# Interface mutations in a nanobody against an MmcQ/YjbR family protein

The target was an MmcQ/YjbR family DNA-binding protein from Bacteroidota.

Target sequence: MNIEEAREYCLSLKNVTECFPFDDVSLVFKVEGKMFLLLPLDTVEPCVSLKCSTDYIEDLRERYMAVEGAWHFNKKYWNTIYLDRDMPDSEIKHWIHHSYREVIAKLPKKIREAYENE

Starting nanobody, numbered sequentially like the target: EVQLVESGGGVVQPGGSLRLSCAASGFTFSDYWMYWYRQAAGIERELIASINNGGRKFYVKSVKGRFTISRDNSENTMYLQMNSLRAEDTGLYYCATFSFWGDGTDYIFHWGQGTLVTVSS

Predicted structure:
Amino acid sequence: MNIEEAREYCLSLKNVTECFPFDDVSLVFKVEGKMFLLLPLDTVEPCVSLKCSTDYIEDLRERYMAVEGAWHFNKKYWNTIYLDRDMPDSEIKHWIHHSYREVIAKLPKKIREAYENE
Amino acid sequence: EVQLVESGGGVVQPGGSLRLSCAASGFTFSDYWMYWYRQAAGIERELIASINNGGRKFYVKSVKGRFTISRDNSENTMYLQMNSLRAEDTGLYYCATFSFWGDGTDYIFHWGQGTLVTVSS
């Protein structure tokens, strides 16, 4: 998976916006004002940093060379996935969507109801 | 508590050099991406350089080739070596970082007080 494919998938999700809050090269995707994915545009090896349930986060790091604890982020809740290693594109999309869902799960119930079919 | 303290600013002639320091405390410095910003009078703060936790460096076009960012994780200190200084480099120089809240979906920037650099003949 390349950077453009990852960006396009993020933007296909309901009410996703993109911005550069830190610098000119760190693309952030948000839902309801909350960050669920960081996509650096200037890395030699393309990757994303995303939120992951504590149920899966360590298992993914053990199973895949593509997965490590996210730098700068709280490694208890965030992984970095390298897009061109041993994880298939369909599974990368699954974990992008998982991050989106994990962020939505922390929102107030009234807001969460808009995303029940997402 | 996150604290950032800049030093090394001063008055220098065009073509001169200065070395800025940013002493950091209250966080695990080696895990954090660090930034230099500057602010000229009447202009918003602008990013000029960054260095990530692994030492990867980024520079905006106006300073690339003249400025060098670096870090010493054992001293919790970031540096900016400024060479070939120009009048347009005059301004207040800030070090910065950001931290995440709770589960990492929100962030806040932390700023130092700034150190003044004046380039004048």

All structures and effects described here were computed, and none was confirmed by experiment.

## CDR1 beside target His72

Model output for the first candidate, Y32H in CDR1, indicated improved binding. Binder Tyr32 had rested against target His72, whereas the smaller histidine made no stable contact with the target. Nearby, binder Trp33 gained contact with target Phe22 and lost a backbone hydrogen bond to His72. Binder Tyr35 left target Asp23 and replaced binder Tyr37 as hydrogen-bond partner to the Phe22 backbone, while binder Tyr107 added packing against target Lys30. The benefit may therefore have come from neighboring residues settling differently. Y32H was carried forward in the running best.

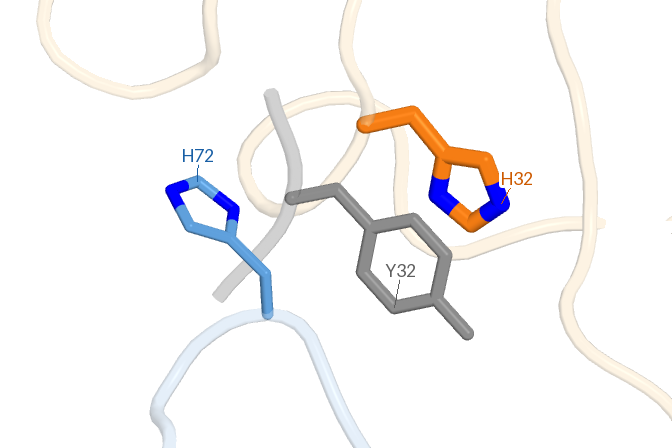
Y32H is shown with the old side chain in gray, the new one in orange and target His72 in blue. These views use one predicted model apiece and draw its polar contacts as dashes; the text counts only contacts that most of the models share.

## Aromatic and polar contacts across the loops

Carrying W33Q/T105W, the binder was predicted to bind far more weakly than the running best. In CDR1, Trp33 had lain against target Phe22 and His72 and hydrogen-bonded to the latter. In CDR3, Thr105 had formed a backbone-to-backbone hydrogen bond with target Met35. No reliable complex was obtained, so either the loss of an aromatic surface or crowding beside the paired backbones could have been responsible.

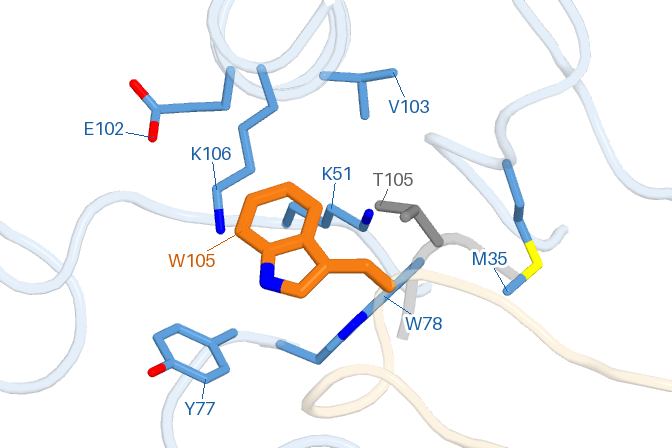
T105W is shown with target residues including Met35, Trp78 and Val103.

Following N53F/T105L, modelled binding was much weaker. Asn53 in CDR2 had contacted target Trp71, and the second mutation again altered the residue paired with target Met35. Both replaced small polar side chains with larger hydrophobic ones that may not have fitted, although the binder's placement was too uncertain to tell.

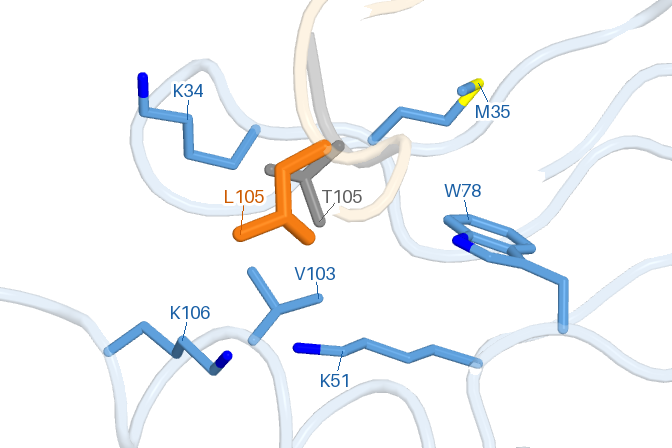
T105L is shown with target residues including Lys34, Met35 and Val103.

The effect of R56Y/Y107V was a large reduction in predicted binding. Arg56 in CDR2 had formed a salt bridge with target Asp42. Tyr107 in CDR3 had packed against target Pro21, Phe22 and Lys30 and hydrogen-bonded to that lysine. New contacts could not be assigned, but tyrosine lacks arginine's charge, and valine has neither the ring nor the hydroxyl of tyrosine, so both sites plausibly suffered.

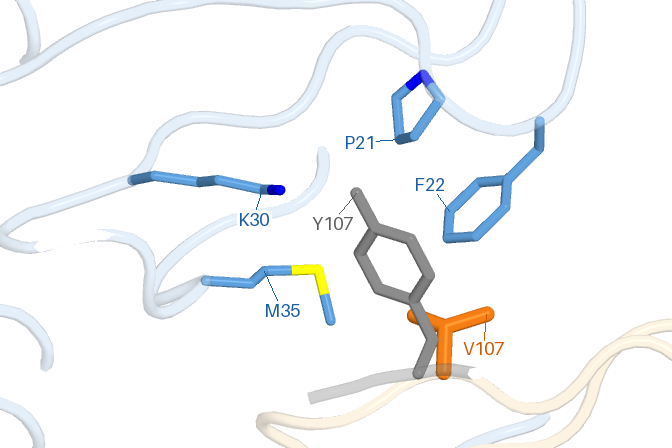
Y107V is shown with target Pro21, Phe22, Lys30 and Met35.

R56Q/F98M pushed computed binding sharply downward and left the binding mode unresolved. Neutral glutamine could not preserve the salt bridge to target Asp42. In CDR3, flexible methionine replaced the Phe98 ring that had met target Phe22, possibly loosening the aromatic packing there.

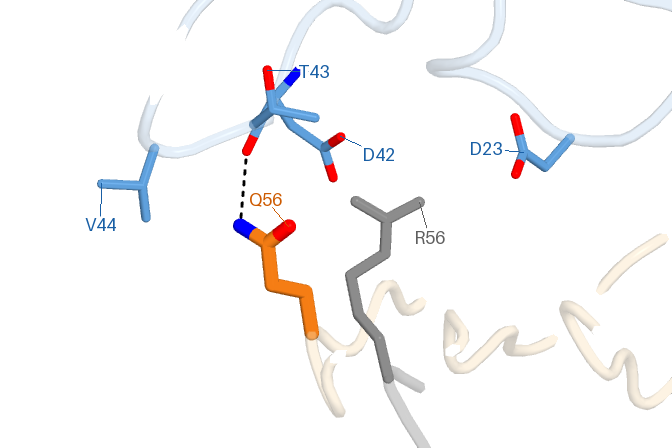
R56Q is shown with target Asp23, Asp42, Thr43 and Val44.

The predicted verdict on F100V/G104L, both in CDR3, was greatly reduced binding. Binder Phe100 had sat among target Phe22, Met35, His72 and Phe73, while binder Gly104 had only brushed target Met35, Phe73 and Trp78. The candidate could not be placed reliably. Valine may have been too short for this patch, and leucine may have crowded a part of the loop that relied on glycine's small size and flexibility.

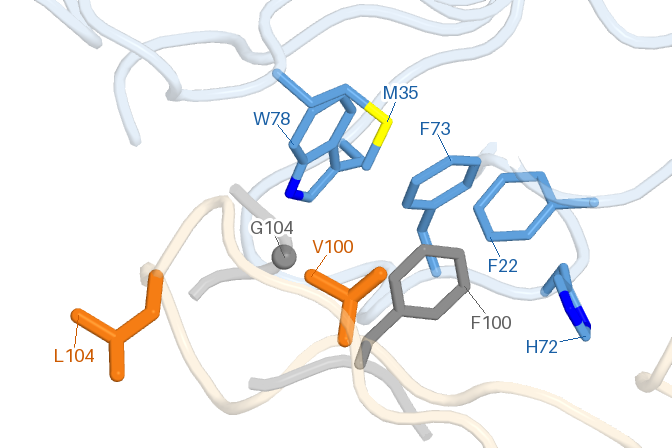
F100V/G104L is shown with target Phe22, Met35, His72, Phe73 and Trp78.

## CDR1 and CDR2 along target residues 22 to 26

Model output for W33I/F58R indicated essentially unaltered binding. Binder Ile33 only grazed target Asp23, Ser26 and His72, giving up the tryptophan's packing and hydrogen bond. In CDR2, Phe58 had lain against target Asp24, whereas Arg58 contacted target Val25 and formed a salt bridge with Asp42. Binder Tyr35 shifted its hydrogen bond to target Asp23, and binder Tyr37 regained its own to the Phe22 backbone. The new charge pair may have offset a loss at position 33, but neither mutation was tested alone. The Y32H design remained the running best.

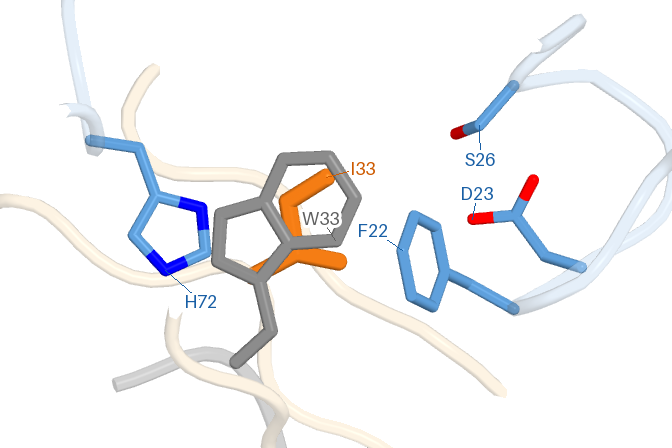
W33I is shown with target Phe22, Asp23, Ser26 and His72.

Carrying Y35D/F58K, the binder was severely impaired in predicted binding. Binder Tyr35 had packed against target Phe22 and hydrogen-bonded to its backbone, and binder Phe58 had touched target Asp24. No dependable structure emerged. Lysine would seem compatible with this acidic stretch, whereas aspartate removed a ring and may have been repelled by target Asp23, but the two effects could not be separated.

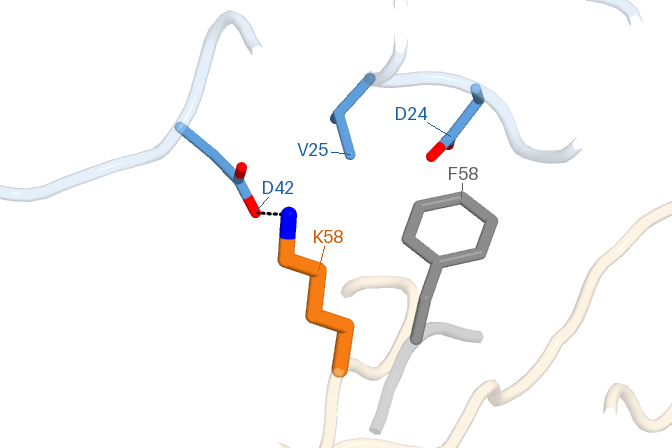
F58K is shown with target Asp24, Val25 and Asp42.

## Contacts around target Phe22, Met35 and Asp42

Following Y107F/F109I, the binder was expected to bind far more weakly. Both original CDR3 rings had lain against target Pro21 and Phe22. Phenylalanine at 107 lacked the hydroxyl needed for a side-chain hydrogen bond to target Lys30, and isoleucine at 109 offered a smaller, nonaromatic surface. With the complex unresolved, either loss could have accounted for the result.

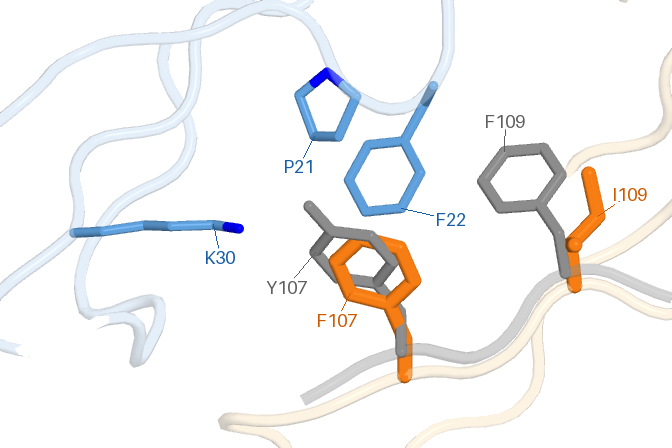
Y107F/F109I is shown with target Pro21, Phe22 and Lys30.

The effect of F100H/T105E was a steep fall in computed binding. Histidine brought a polar ring to the largely hydrophobic patch around target Met35 and Phe73. Glutamate added length and charge where binder Thr105 had paired with the Met35 backbone. Either could have disturbed the loop, although its new position was not established.

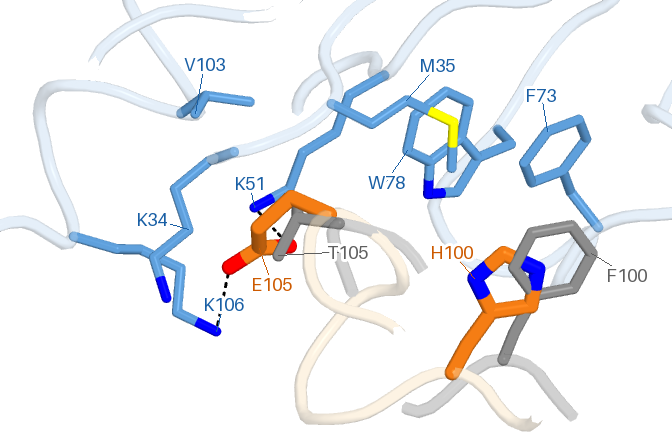
F100H/T105E is shown with target residues including Lys34, Met35, Phe73 and Trp78.

R56N/Y107R drove predicted binding far downward, and no trustworthy contacts could be read. Asparagine could not form the salt bridge with target Asp42. Arginine removed the ring that had covered target Pro21 and Phe22, and its positive charge may have been unfavorable beside target Lys30.

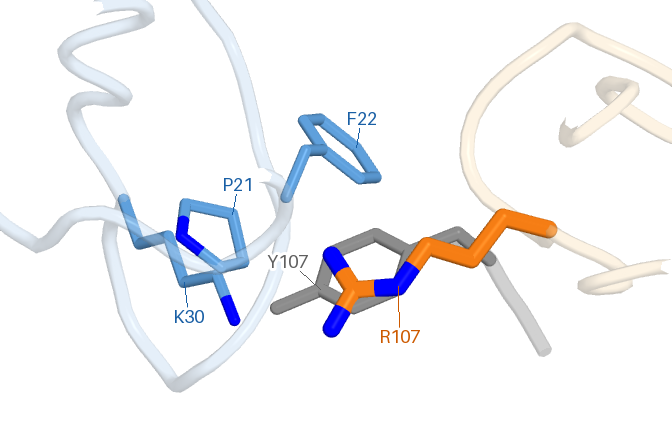
Y107R is shown with target Pro21, Phe22 and Lys30.

The computed verdict on R56N/F98I was much weaker binding, again without a defined binding mode. Like R56Q/F98M, this candidate gave up both the charge facing target Asp42 and a ring facing target Phe22. Because both replacements of binder Phe98 came with the loss of Arg56, the importance of that ring remained unclear.

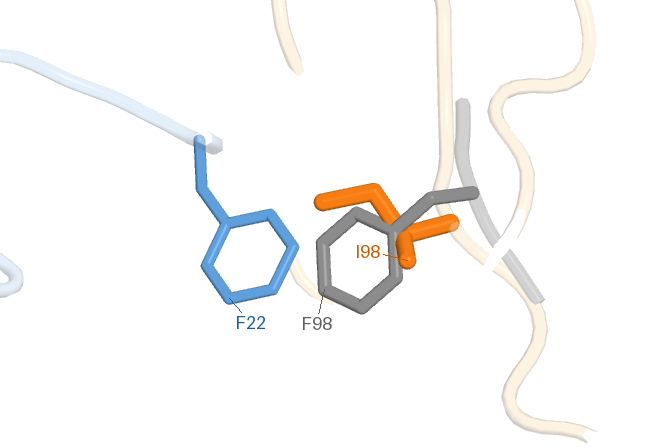
F98I is shown with target Phe22.

Model output for W33I/F100I indicated strongly impaired binding. Binder Trp33 and Phe100 had each contacted target Phe22 and His72, and the isoleucines could not be located with confidence. W33I had been tolerated alongside F58R, so the difference may have reflected the absence of that arginine, a poor fit of beta-branched isoleucine at 100, or the removal of two rings from one patch.

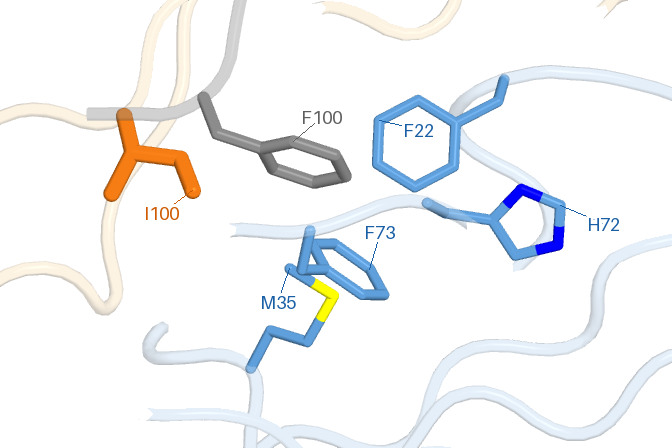
F100I is shown with target Phe22, Met35, His72 and Phe73.

Carrying R56A alone, the binder was impaired in modelled binding relative to the running best, still the Y32H design. The salt bridge with target Asp42 disappeared, and alanine made no lasting contact. Binder Trp33 moved from target Phe22 to Leu38, binder Tyr35 exchanged its hydrogen bond to Phe22 for contact with Asp23, and binder Thr105 touched target Lys34. This single mutation supported a contribution from the salt bridge. Its effect was milder than those of the pairs that replaced Arg56, suggesting that the accompanying mutations at 98 and 107 had costs of their own.

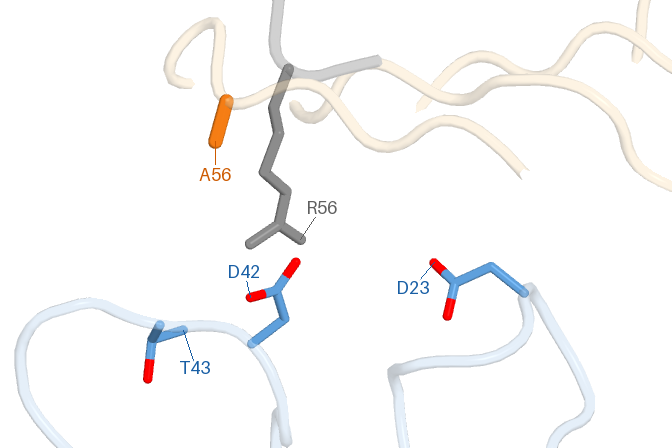
R56A is shown with target Asp23, Asp42 and Thr43.

Following F100L/F109W, the binder was predicted to bind more strongly. Binder Leu100 kept only the contact with target Phe73, losing those with Phe22, Met35 and His72. Binder Trp109 rested against target Phe22 without the earlier Pro21 contact, and binder Tyr107 gained contact with target Met35. These changes did not readily explain the gain. Leucine, hydrophobic and not beta-branched, may have fitted better than valine, isoleucine or histidine, and tryptophan may have covered Phe22 more fully. Both mutations joined Y32H in the running best.

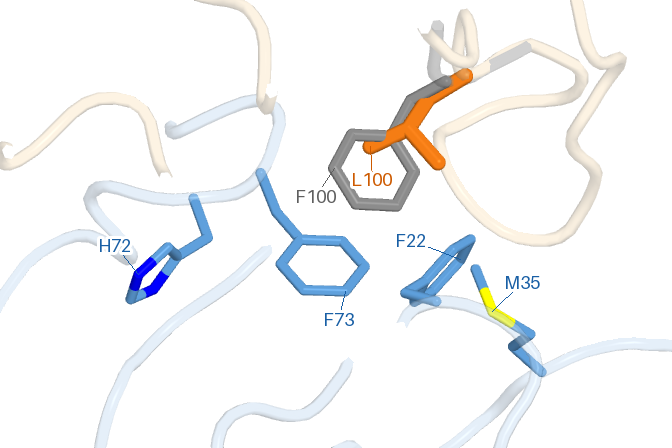
F100L is shown with target Phe22, Met35, His72 and Phe73.

## CDR2 and CDR3 beside target Asp24 and Lys34

The effect of F58L/D106E was a large boost in predicted binding. Binder Leu58 packed against target Asp23 and Val25, whereas the phenylalanine had met Asp24. Binder Glu106 retained the packing and salt bridge that aspartate had made with target Lys34. Elsewhere, binder Asp103 lost a salt bridge with target Lys106. Leucine may have found a better hydrophobic partner in Val25, and the longer glutamate may have reached Lys34 with less strain, but neither could be credited separately. Both were carried forward.

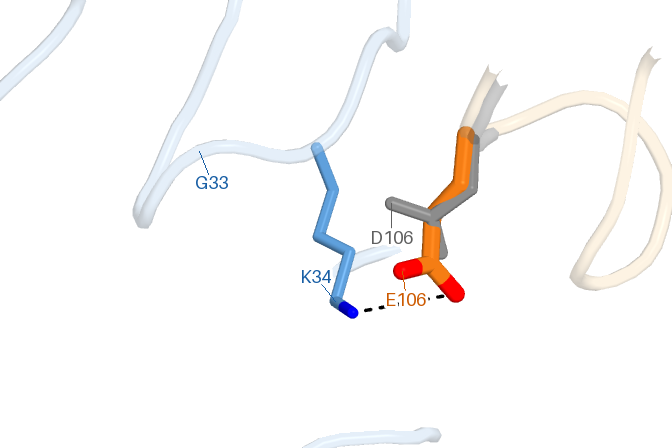
D106E is shown with target Gly33 and Lys34.

## The interface as a whole

The best design of the series carried Y32H/F58L/F100L/D106E/F109W. It was predicted to bind far better than the starting nanobody, and its interface was modelled with confidence.

Final sequence: EVQLVESGGGVVQPGGSLRLSCAASGFTFSDHWMYWYRQAAGIERELIASINNGGRKLYVKSVKGRFTISRDNSENTMYLQMNSLRAEDTGLYYCATFSLWGDGTEYIWHWGQGTLVTVSS

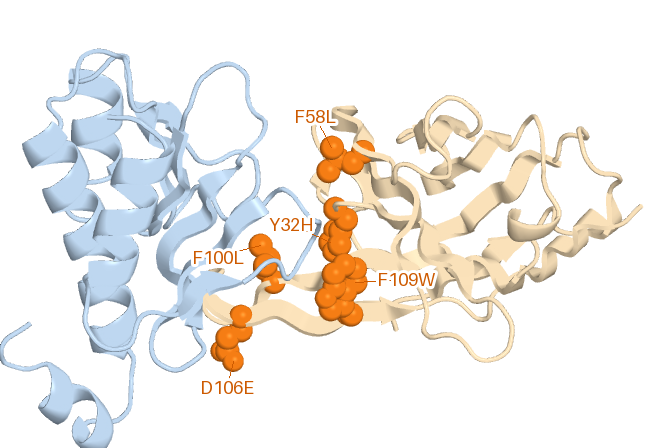
The final complex is shown with the target in pale blue, the binder in pale orange and the side chains that differ from the start as orange spheres.

The predictions favored a binder that surrounded target Phe22 with aromatic side chains, here Trp33, Tyr35, Phe98, Tyr107 and Trp109, with the two tyrosines also hydrogen-bonding to the Phe22 backbone and target Lys30. Leucine suited binder position 58, against target Val25, and position 100, against target Phe73, each in the company of a second mutation. Histidine was preferred to tyrosine at binder position 32 despite making no stable contact.

Around this core, the favored design matched the target's charges: binder Arg56 to target Asp42, binder Glu106 to target Lys34, and binder Asp103, which was never varied, to target Lys51. It also kept small residues at Asn53, beside target Trp71, and at Gly104 and Thr105, where CDR3 paired with the backbone of target Met35.

The predictions argued most directly against removing the positive charge at binder position 56. On the less certain evidence of paired mutations, they also disfavored replacing Tyr107 or Phe98, placing an acid at 35, enlarging positions 53, 104 or 105, and using a beta-branched or polar side chain at 100.